Refining a nanobody against a YdhG-like protein from Shimia

The target is a YdhG-like domain-containing protein from Shimia, possibly a single domain of it. The site spans helices and neighboring loops, and the binder is a nanobody.

Target sequence: MPPKYPSDIETTIAGWPEAAKTCFHALRKVIFQTAASNSAVGTLEEVLKWGEPSFLTSQTRSGTTLRISWKPKTPDEIGVFVICRTDMLKQVRALYPEAFRYEGTRAAYLPLSHPIPEEAVAYLAMRAQTYHLETR

Starting nanobody: DVQLQESGGGLVQAGGSLRLSCAASGSILDLMVMGWWRQAPGKEREFVARIMKGGKILLADSVKGRFTISIDSAENTLALQMNRLKPEDTAVYYCFAVKNLFYWGQGTQVTVSS

In silico complex, binder last:
């Protein structure tokens, strides 16, 4: 079970459309479930970075940050962002070419109108959460 | 930890066939994904194929119709059947697997002449 929202996360997403909050909750559930299934990741830290909900492997430092954001400029989509690694999304795209709308090297967008692709989200989360543990 | 060992690479003439195998430590039925990437000299790594635990297969467009990926659970191996090989298929082929981490093999050389 994912933990309760921190108060600053709850306040931030309160201003989002209901569809975006629903997608955020679903994404959050998969991100925490993925971390829980791998003891090398530990407990995720959920905080705001630059005003955006972010998930960090602060306990173990096993991976890199995932960030989730909804923006009024793209009202029909929610974005999942990776930080500092262009190669990660290329490798996710190679396995799940149709799961996300990939933009540049940092952004994977999902439509608010559809259920999230849980398998692809779990893979993206695993890659981010274990980035520093990979054998290559 | 998962250990991966590729075999079956070699030299083959254009139009020929090769079958690559990847042996895994532990049961491959416990893995979420297995597959192949390749890297040609002077090029970035290129996705080739993968098979999911549920049996769903994805092949790169460049190999569709020519390559087949499969799992042999009795031998605990992943296979890549490569038919109608072209010189542009020349590369080091790397097995990969996903469980709690992303794991790579050491690679096997495939060289397609003419």
């Amino acid at each position: 079970m994912p933990p309760k929202y921190p108060s600053d996360i709850e306040t931030t997403i309160a201003g989002w459309p209901e569809a975006a909050k629903t997608c955020f909750h679903a994404l959050r559930k998969v991100i925490f479930q993925t971390a829980a299934s791998n003891s090398a990741v530990g407990t995720l830290e959920e905080v705001l970075k630059w005003g955006e909900p972010s998930f960090l492997t602060s306990q173990t430092r096993s991976g890199t940050t995932l960030r989730i954001s909804w923006k009024p400029k793209t009202p029909d989509e929610i974005g999942v962002f990776v930080i500092c690694r262009t190669d990660m999304l290329k490798q996710v795209r190679a396995l799940y070419p149709e799961a996300f709308r990939y933009e540049g090297t940092r952004a994977a967008y999902l439509p608010l109108s559809h259920p999230i692709p849980e398998e692809a989200v779990a893979y993206l989360a695993m890659r981010a959460q274990t980035y520093h543990l990979e054998t290559r | 930890d998962v250990q991966l060992q590729e075999s079956g690479g070699g030299l083959v003439q254009a139009g020929g066939s090769l079958r690559l195998s990847c042996a895994a430590s532990g049961s491959i039925l416990d893995l979420m994904v297995m597959g192949w990437w390749r890297q040609a000299p002077g090029k970035e790594r290129e996705f080739v194929a993968r098979i999911m635990k549920g049996g769903k297969i994805l092949l790169a467009d460049s190999v569709k119709g020519r390559f087949t990926i499969s799992i042999d659970s009795a031998e605990n191996t992943l296979a890549l059947q490569m038919n109608r090989l072209k010189p542009e298929d020349t590369a080091v082929y790397y097995c990969f697997a996903v469980k709690n981490l992303f794991y790579w093999g050491q690679g096997t050389q495939v060289t397609v002449s003419s």

Numbering runs sequentially along each chain, without an antibody scheme. The target's helices present K90, Q91, A94, L95, E119, Y123, R127, T130 and L133, while its loops supply N38, Y96, P97, E134 and R136. All structures and binding changes here come from a computational model judging predicted interfaces, and none is measured. Each round makes one replacement in the parent sequence, meaning the best nanobody so far.

Problem 1. What is your verdict on V33Y in CDR1: a help, a hindrance, or neither for binding?

Solution. Neither, by the prediction. The binder's V33 rests against target L95. Tyrosine gives up that contact, forms hydrogen bonds with target Y96 and E119, and lies against Y96 and Y123. The gains may be offset by the loss of L95 or the cost of fitting a large ring. The parent sequence keeps valine.

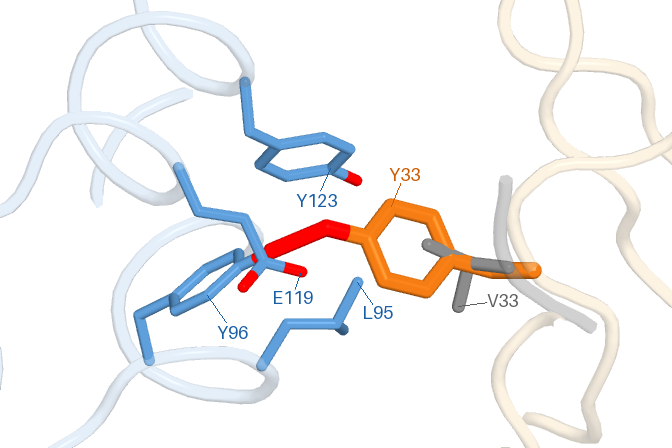
V33Y with target L95, Y96, E119 and Y123, showing the old side chain in gray, the new one in orange and target residues in blue. Each close-up shows one of several predicted models, with close polar atoms joined by dashes; the text follows the consensus of the predictions, so the two can differ.

Problem 2. Predict the direction in which R50F in CDR2 shifts affinity.

Solution. Downward; predicted affinity drops. The binder's R50 donates a hydrogen bond to the backbone of target L95. A phenylalanine side chain cannot do this, which may explain the loss, although the model finds no reliable placement for the variant. R50 stays.

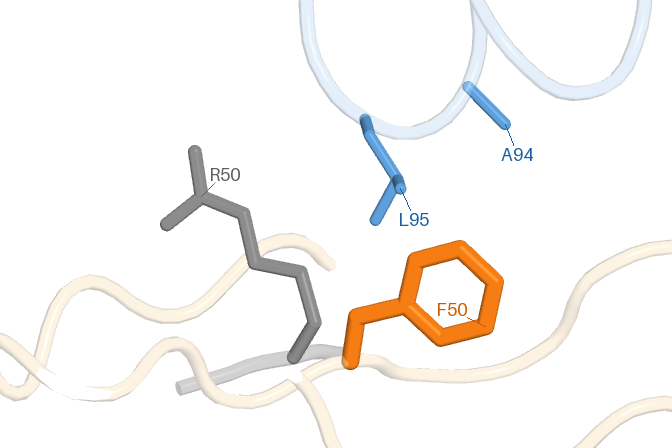
R50F beside target A94 and L95.

Problem 3. If the parent sequence acquires F96Y in CDR3, which way does binding move?

Solution. Sharply downward, the model predicts. The binder's F96 meets target L95 in a nonpolar contact. Tyrosine adds only a hydroxyl, yet the variant has no dependable bound arrangement. Perhaps that polar group finds neither room nor a partner beside the leucine. F96 is retained.

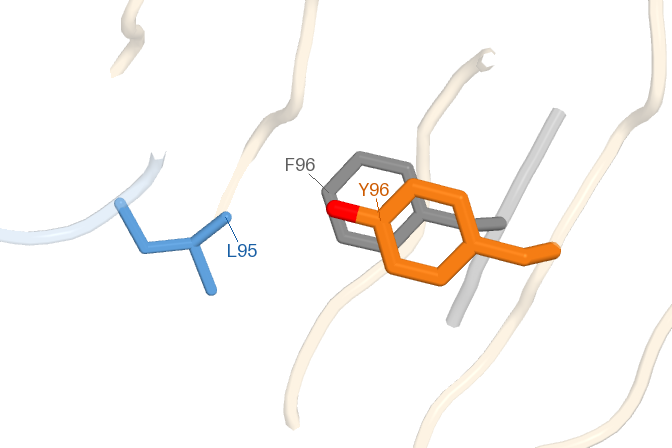
F96Y beside target L95.

Problem 4. Does the L58F variant, altered in CDR2, hold onto the target as well as before?

Solution. No, it is predicted to hold on far less well. The binder's L58 sits against target P97, and with phenylalanine the complex cannot be placed with confidence. Both side chains are hydrophobic, so the size or shape of the ring is the likelier problem. L58 stays.

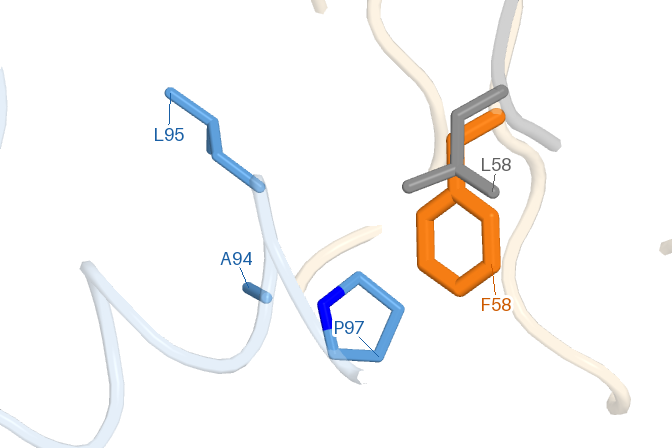
L58F with target A94, L95 and P97.

Problem 5. Is M52W in CDR2 a help, a hindrance, or neither?

Solution. A large hindrance to predicted binding. The binder's M52 lies against the ring of target Y96, a good setting for a flexible, sulfur-containing chain. Rigid, bulky tryptophan may not fit the same space, though its contacts are too uncertain to describe. The parent sequence keeps M52.

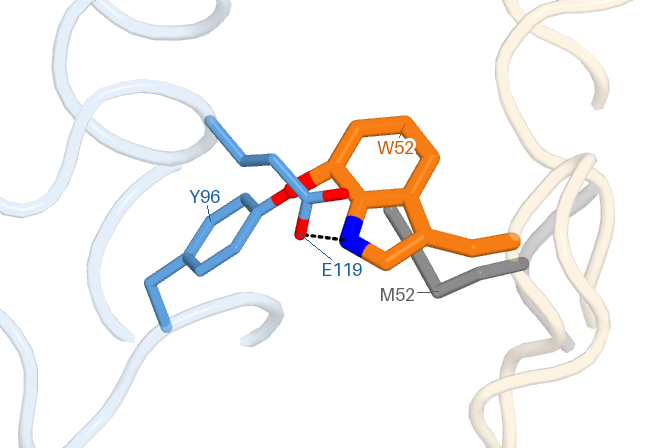
M52W with target Y96 and E119.

Problem 6. In which direction does R50Y in CDR2 shift affinity?

Solution. Downward; affinity is expected to fall. As with phenylalanine, no trustworthy pose emerges. Tyrosine can donate a hydrogen bond, but its stiff ring may not bring the hydroxyl to the backbone of target L95, which flexible arginine reaches. R50 again stays.

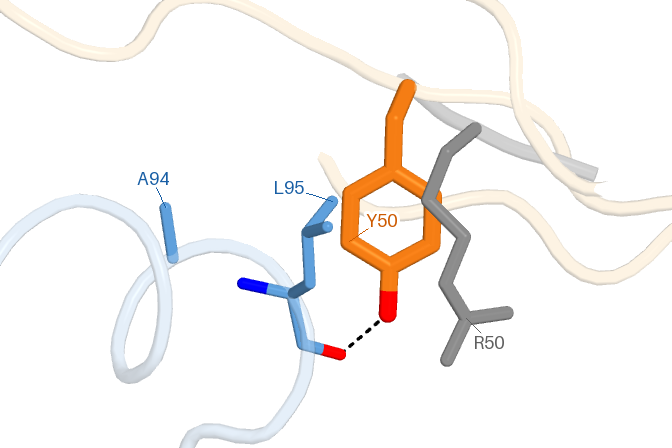
R50Y beside target A94 and L95.

Problem 7. Suppose the parent sequence acquires L101E in CDR3. Where does binding go?

Solution. Far downward, by the computation. The binder's L101 nestles against target T130 and L133, whereas the glutamate variant has no well-defined position on the target. Pressing a charge onto this patch probably costs favorable contacts with water and returns little. L101 remains.

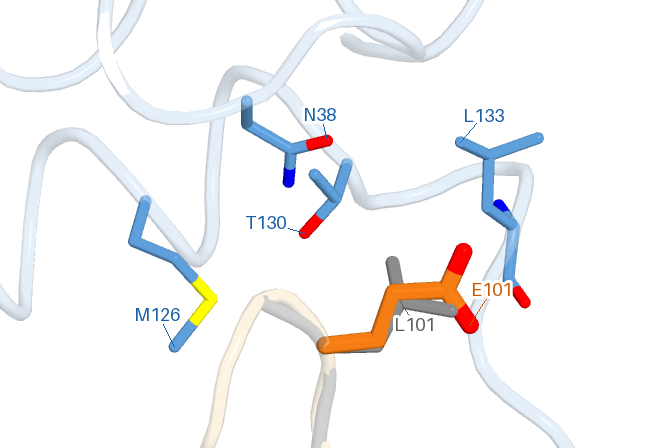
L101E, laid onto the earlier design's pose, with target N38, M126, T130 and L133.

Problem 8. Does the V33I variant, altered in CDR1, grip the target as well as before?

Solution. Yes, and it is predicted to grip better. Isoleucine keeps valine's contact with target L95 and also reaches Y96 and Y123. One extra carbon appears to extend the nonpolar contact while preserving the branched shape. Tyrosine reaches the same two rings but loses L95, which may be why it brings no gain. V33I enters the parent sequence.

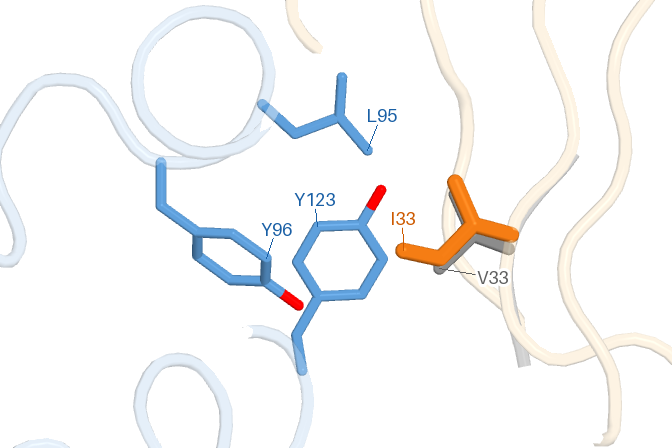
V33I with target L95, Y96 and Y123.

Problem 9. What is your verdict on F102Y in CDR3: help, hindrance, or neither?

Solution. A hindrance to modelled binding. In the current parent sequence, F102 lies against target R127 and E134. Tyrosine keeps both contacts and adds Y123, while the binder's framework residue R45 gains a salt bridge with target D87. These contacts do not explain the decline. The replacement is dropped.

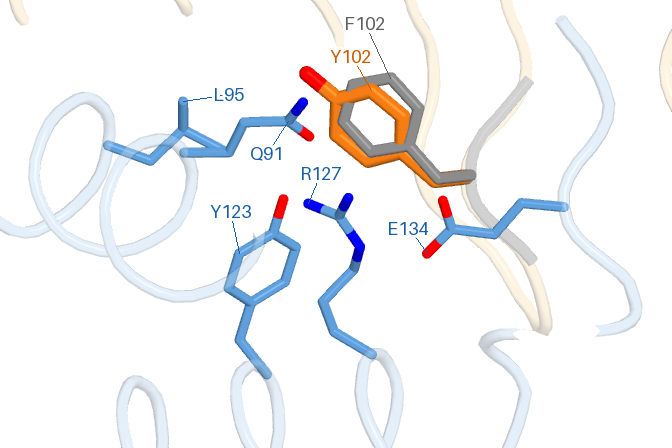
F102Y with target Q91, L95, Y123, R127 and E134.

Problem 10. Predict how N100Q in CDR3 shifts affinity.

Solution. In neither direction; computed affinity is about the same. The binder's N100 has a backbone hydrogen bond with target N38. Glutamine preserves it and also leans against N38, with no evident benefit. The parent sequence keeps N100.

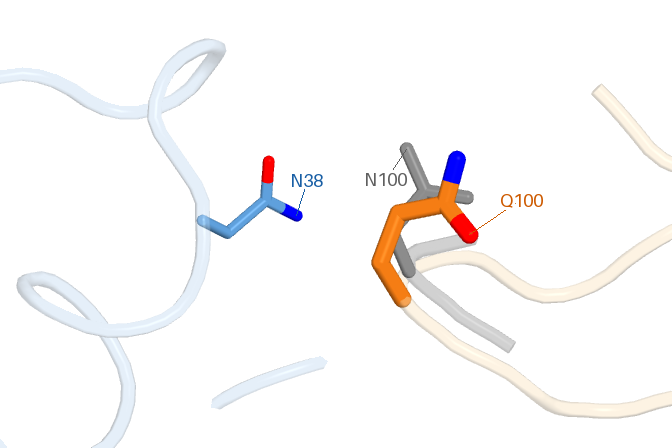
N100Q beside target N38.

Problem 11. If the parent sequence takes on F102D in CDR3, which way does binding move?

Solution. Upward, the model predicts. Where phenylalanine simply rests against target R127 and E134, aspartate forms a salt bridge with R127 and hydrogen bonds with Q91 and Y123. It also touches Y123 and E134, which puts two negative charges close together. Elsewhere, the binder's R50 settles against target L95, but its I33 loses touch with L95 and Y123, and its L58 with L95. The new polar bonds seem to outweigh these costs. F102D joins V33I in the parent sequence.

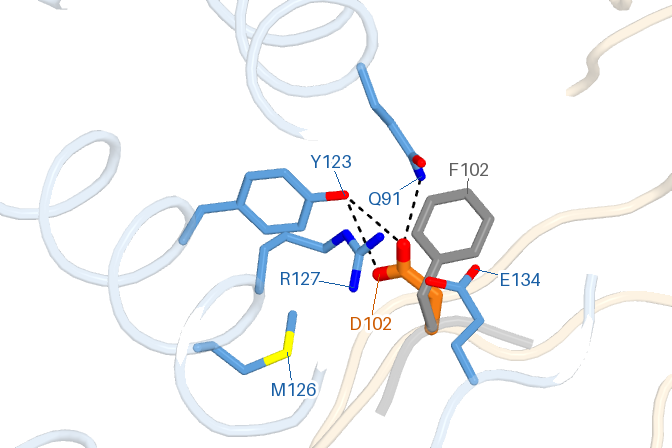
F102D with target Q91, Y123, M126, R127 and E134.

Problem 12. Does the D102Q variant hold onto the target as well as this new parent sequence?

Solution. Yes, and better still in the prediction. Glutamine gives up the salt bridge but makes hydrogen bonds with target Q91, Y123 and R127, and lies along R127. Being neutral, it removes the like-charge pairing with target E134. The binder's I33 regains target L95 and Y123, and its R45 gains a backbone hydrogen bond with K90, while its R50 no longer presses against L95. The benefit plausibly comes from keeping the polar network while easing repulsion and restoring nonpolar contact. Q102 is carried forward with I33.

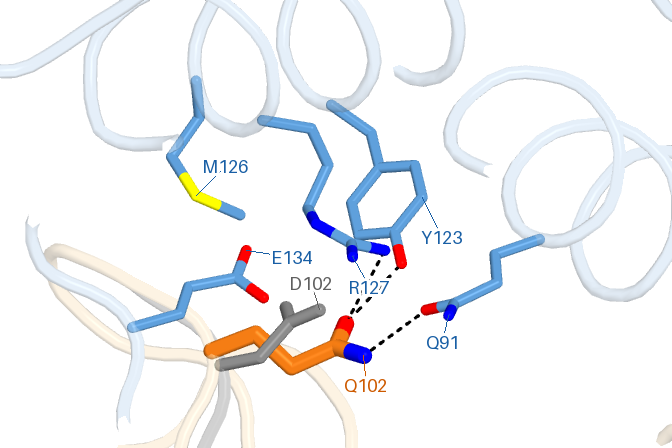
D102Q with target Q91, Y123, M126, R127 and E134.

Problem 13. Would you call M32F in CDR1 a help, a hindrance, or neither?

Solution. Neither, really, as predicted binding hardly moves. Neither methionine nor phenylalanine makes a lasting contact with the target from this position, which probably explains the indifference. M32 stays.

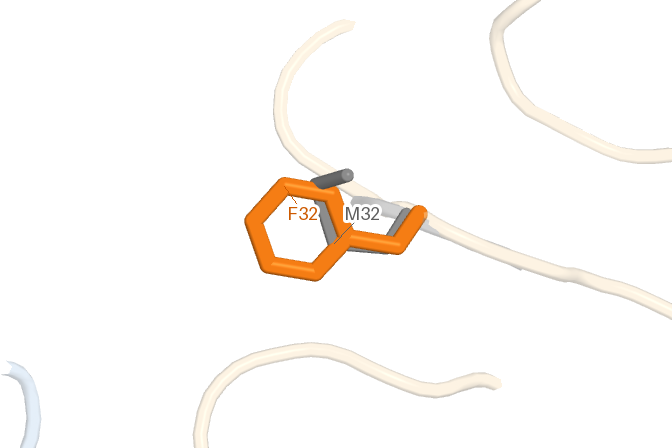
M32F, with no target residue close enough to be drawn.

Problem 14. Which way do you expect N100L in CDR3 to shift affinity?

Solution. Neither way; predicted affinity is roughly unchanged. Like glutamine, leucine keeps the backbone hydrogen bond with target N38 and adds contact with that residue. The similar showing of polar and nonpolar side chains suggests that the backbone does the work here. N100 is retained.

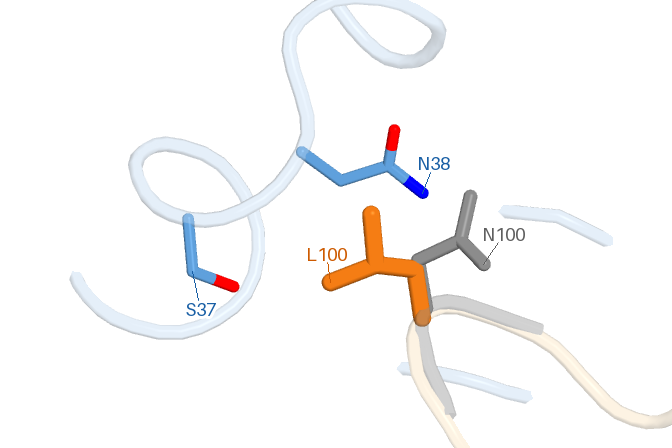
N100L with target S37 and N38.

Problem 15. Imagine the parent sequence acquires L101H in CDR3. Where does binding move?

Solution. Downward, according to the model. The binder's L101 now touches target T130, L133 and E134. Histidine keeps T130 and L133 but loses E134. Taken with the larger drop for glutamate, this suggests that the patch prefers a nonpolar side chain. L101 stays.

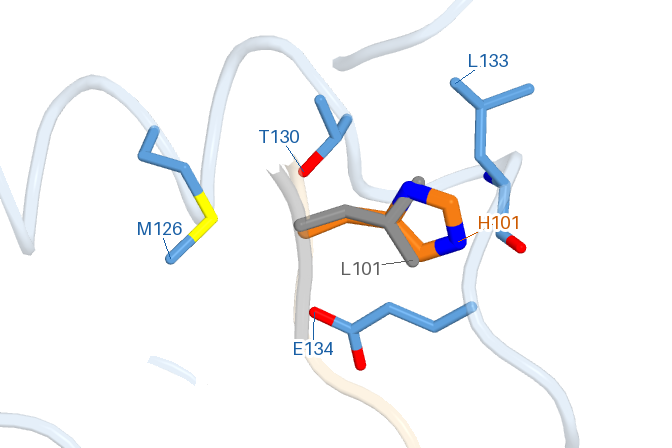
L101H with target M126, T130, L133 and E134.

The best design overall comes from round 12. It carries V33I and F102Q, the latter reached by way of aspartate. Its interface is modelled with confidence, and it is predicted to bind far better than the starting nanobody.

Final nanobody: DVQLQESGGGLVQAGGSLRLSCAASGSILDLMIMGWWRQAPGKEREFVARIMKGGKILLADSVKGRFTISIDSAENTLALQMNRLKPEDTAVYYCFAVKNLQYWGQGTQVTVSS

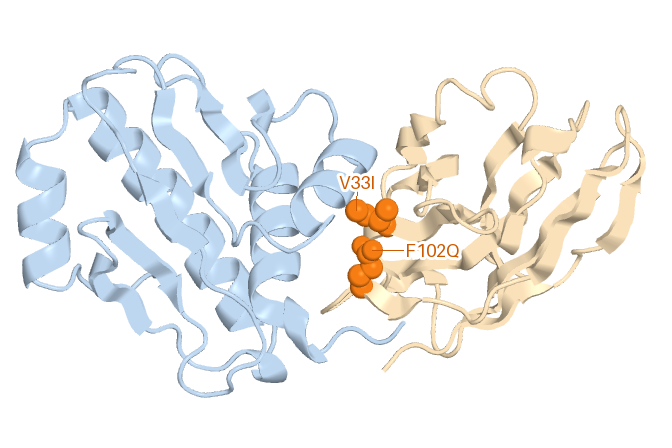
The whole final complex, with the target in pale blue, the binder in pale orange and the side chains that differ from the start as orange spheres.

The predictions favor a binder that covers target L95, Y96 and P97 with closely fitted nonpolar side chains: isoleucine at 33, methionine at 52, leucine at 58 and phenylalanine at 96. They also favor arginine at 50, bonded to the backbone of target L95, and leucine at 101, against target T130 and L133. At binder position 102, the best option tried is neutral glutamine, which links target Q91, Y123 and R127 without setting a negative charge beside E134. The binder's W37, E44, R45, F47 and V98 also contact the target but are untested, while positions 32 and 100 tolerate the replacements tried without gain.

The predictions disfavor bulky rings at binder positions 50, 52 and 58, tyrosine at 96 or 102, and polar or charged residues at 101. Extra contacts alone do not ensure better predicted binding, which appears to depend on matching each side chain's size and polarity to its own patch of the target.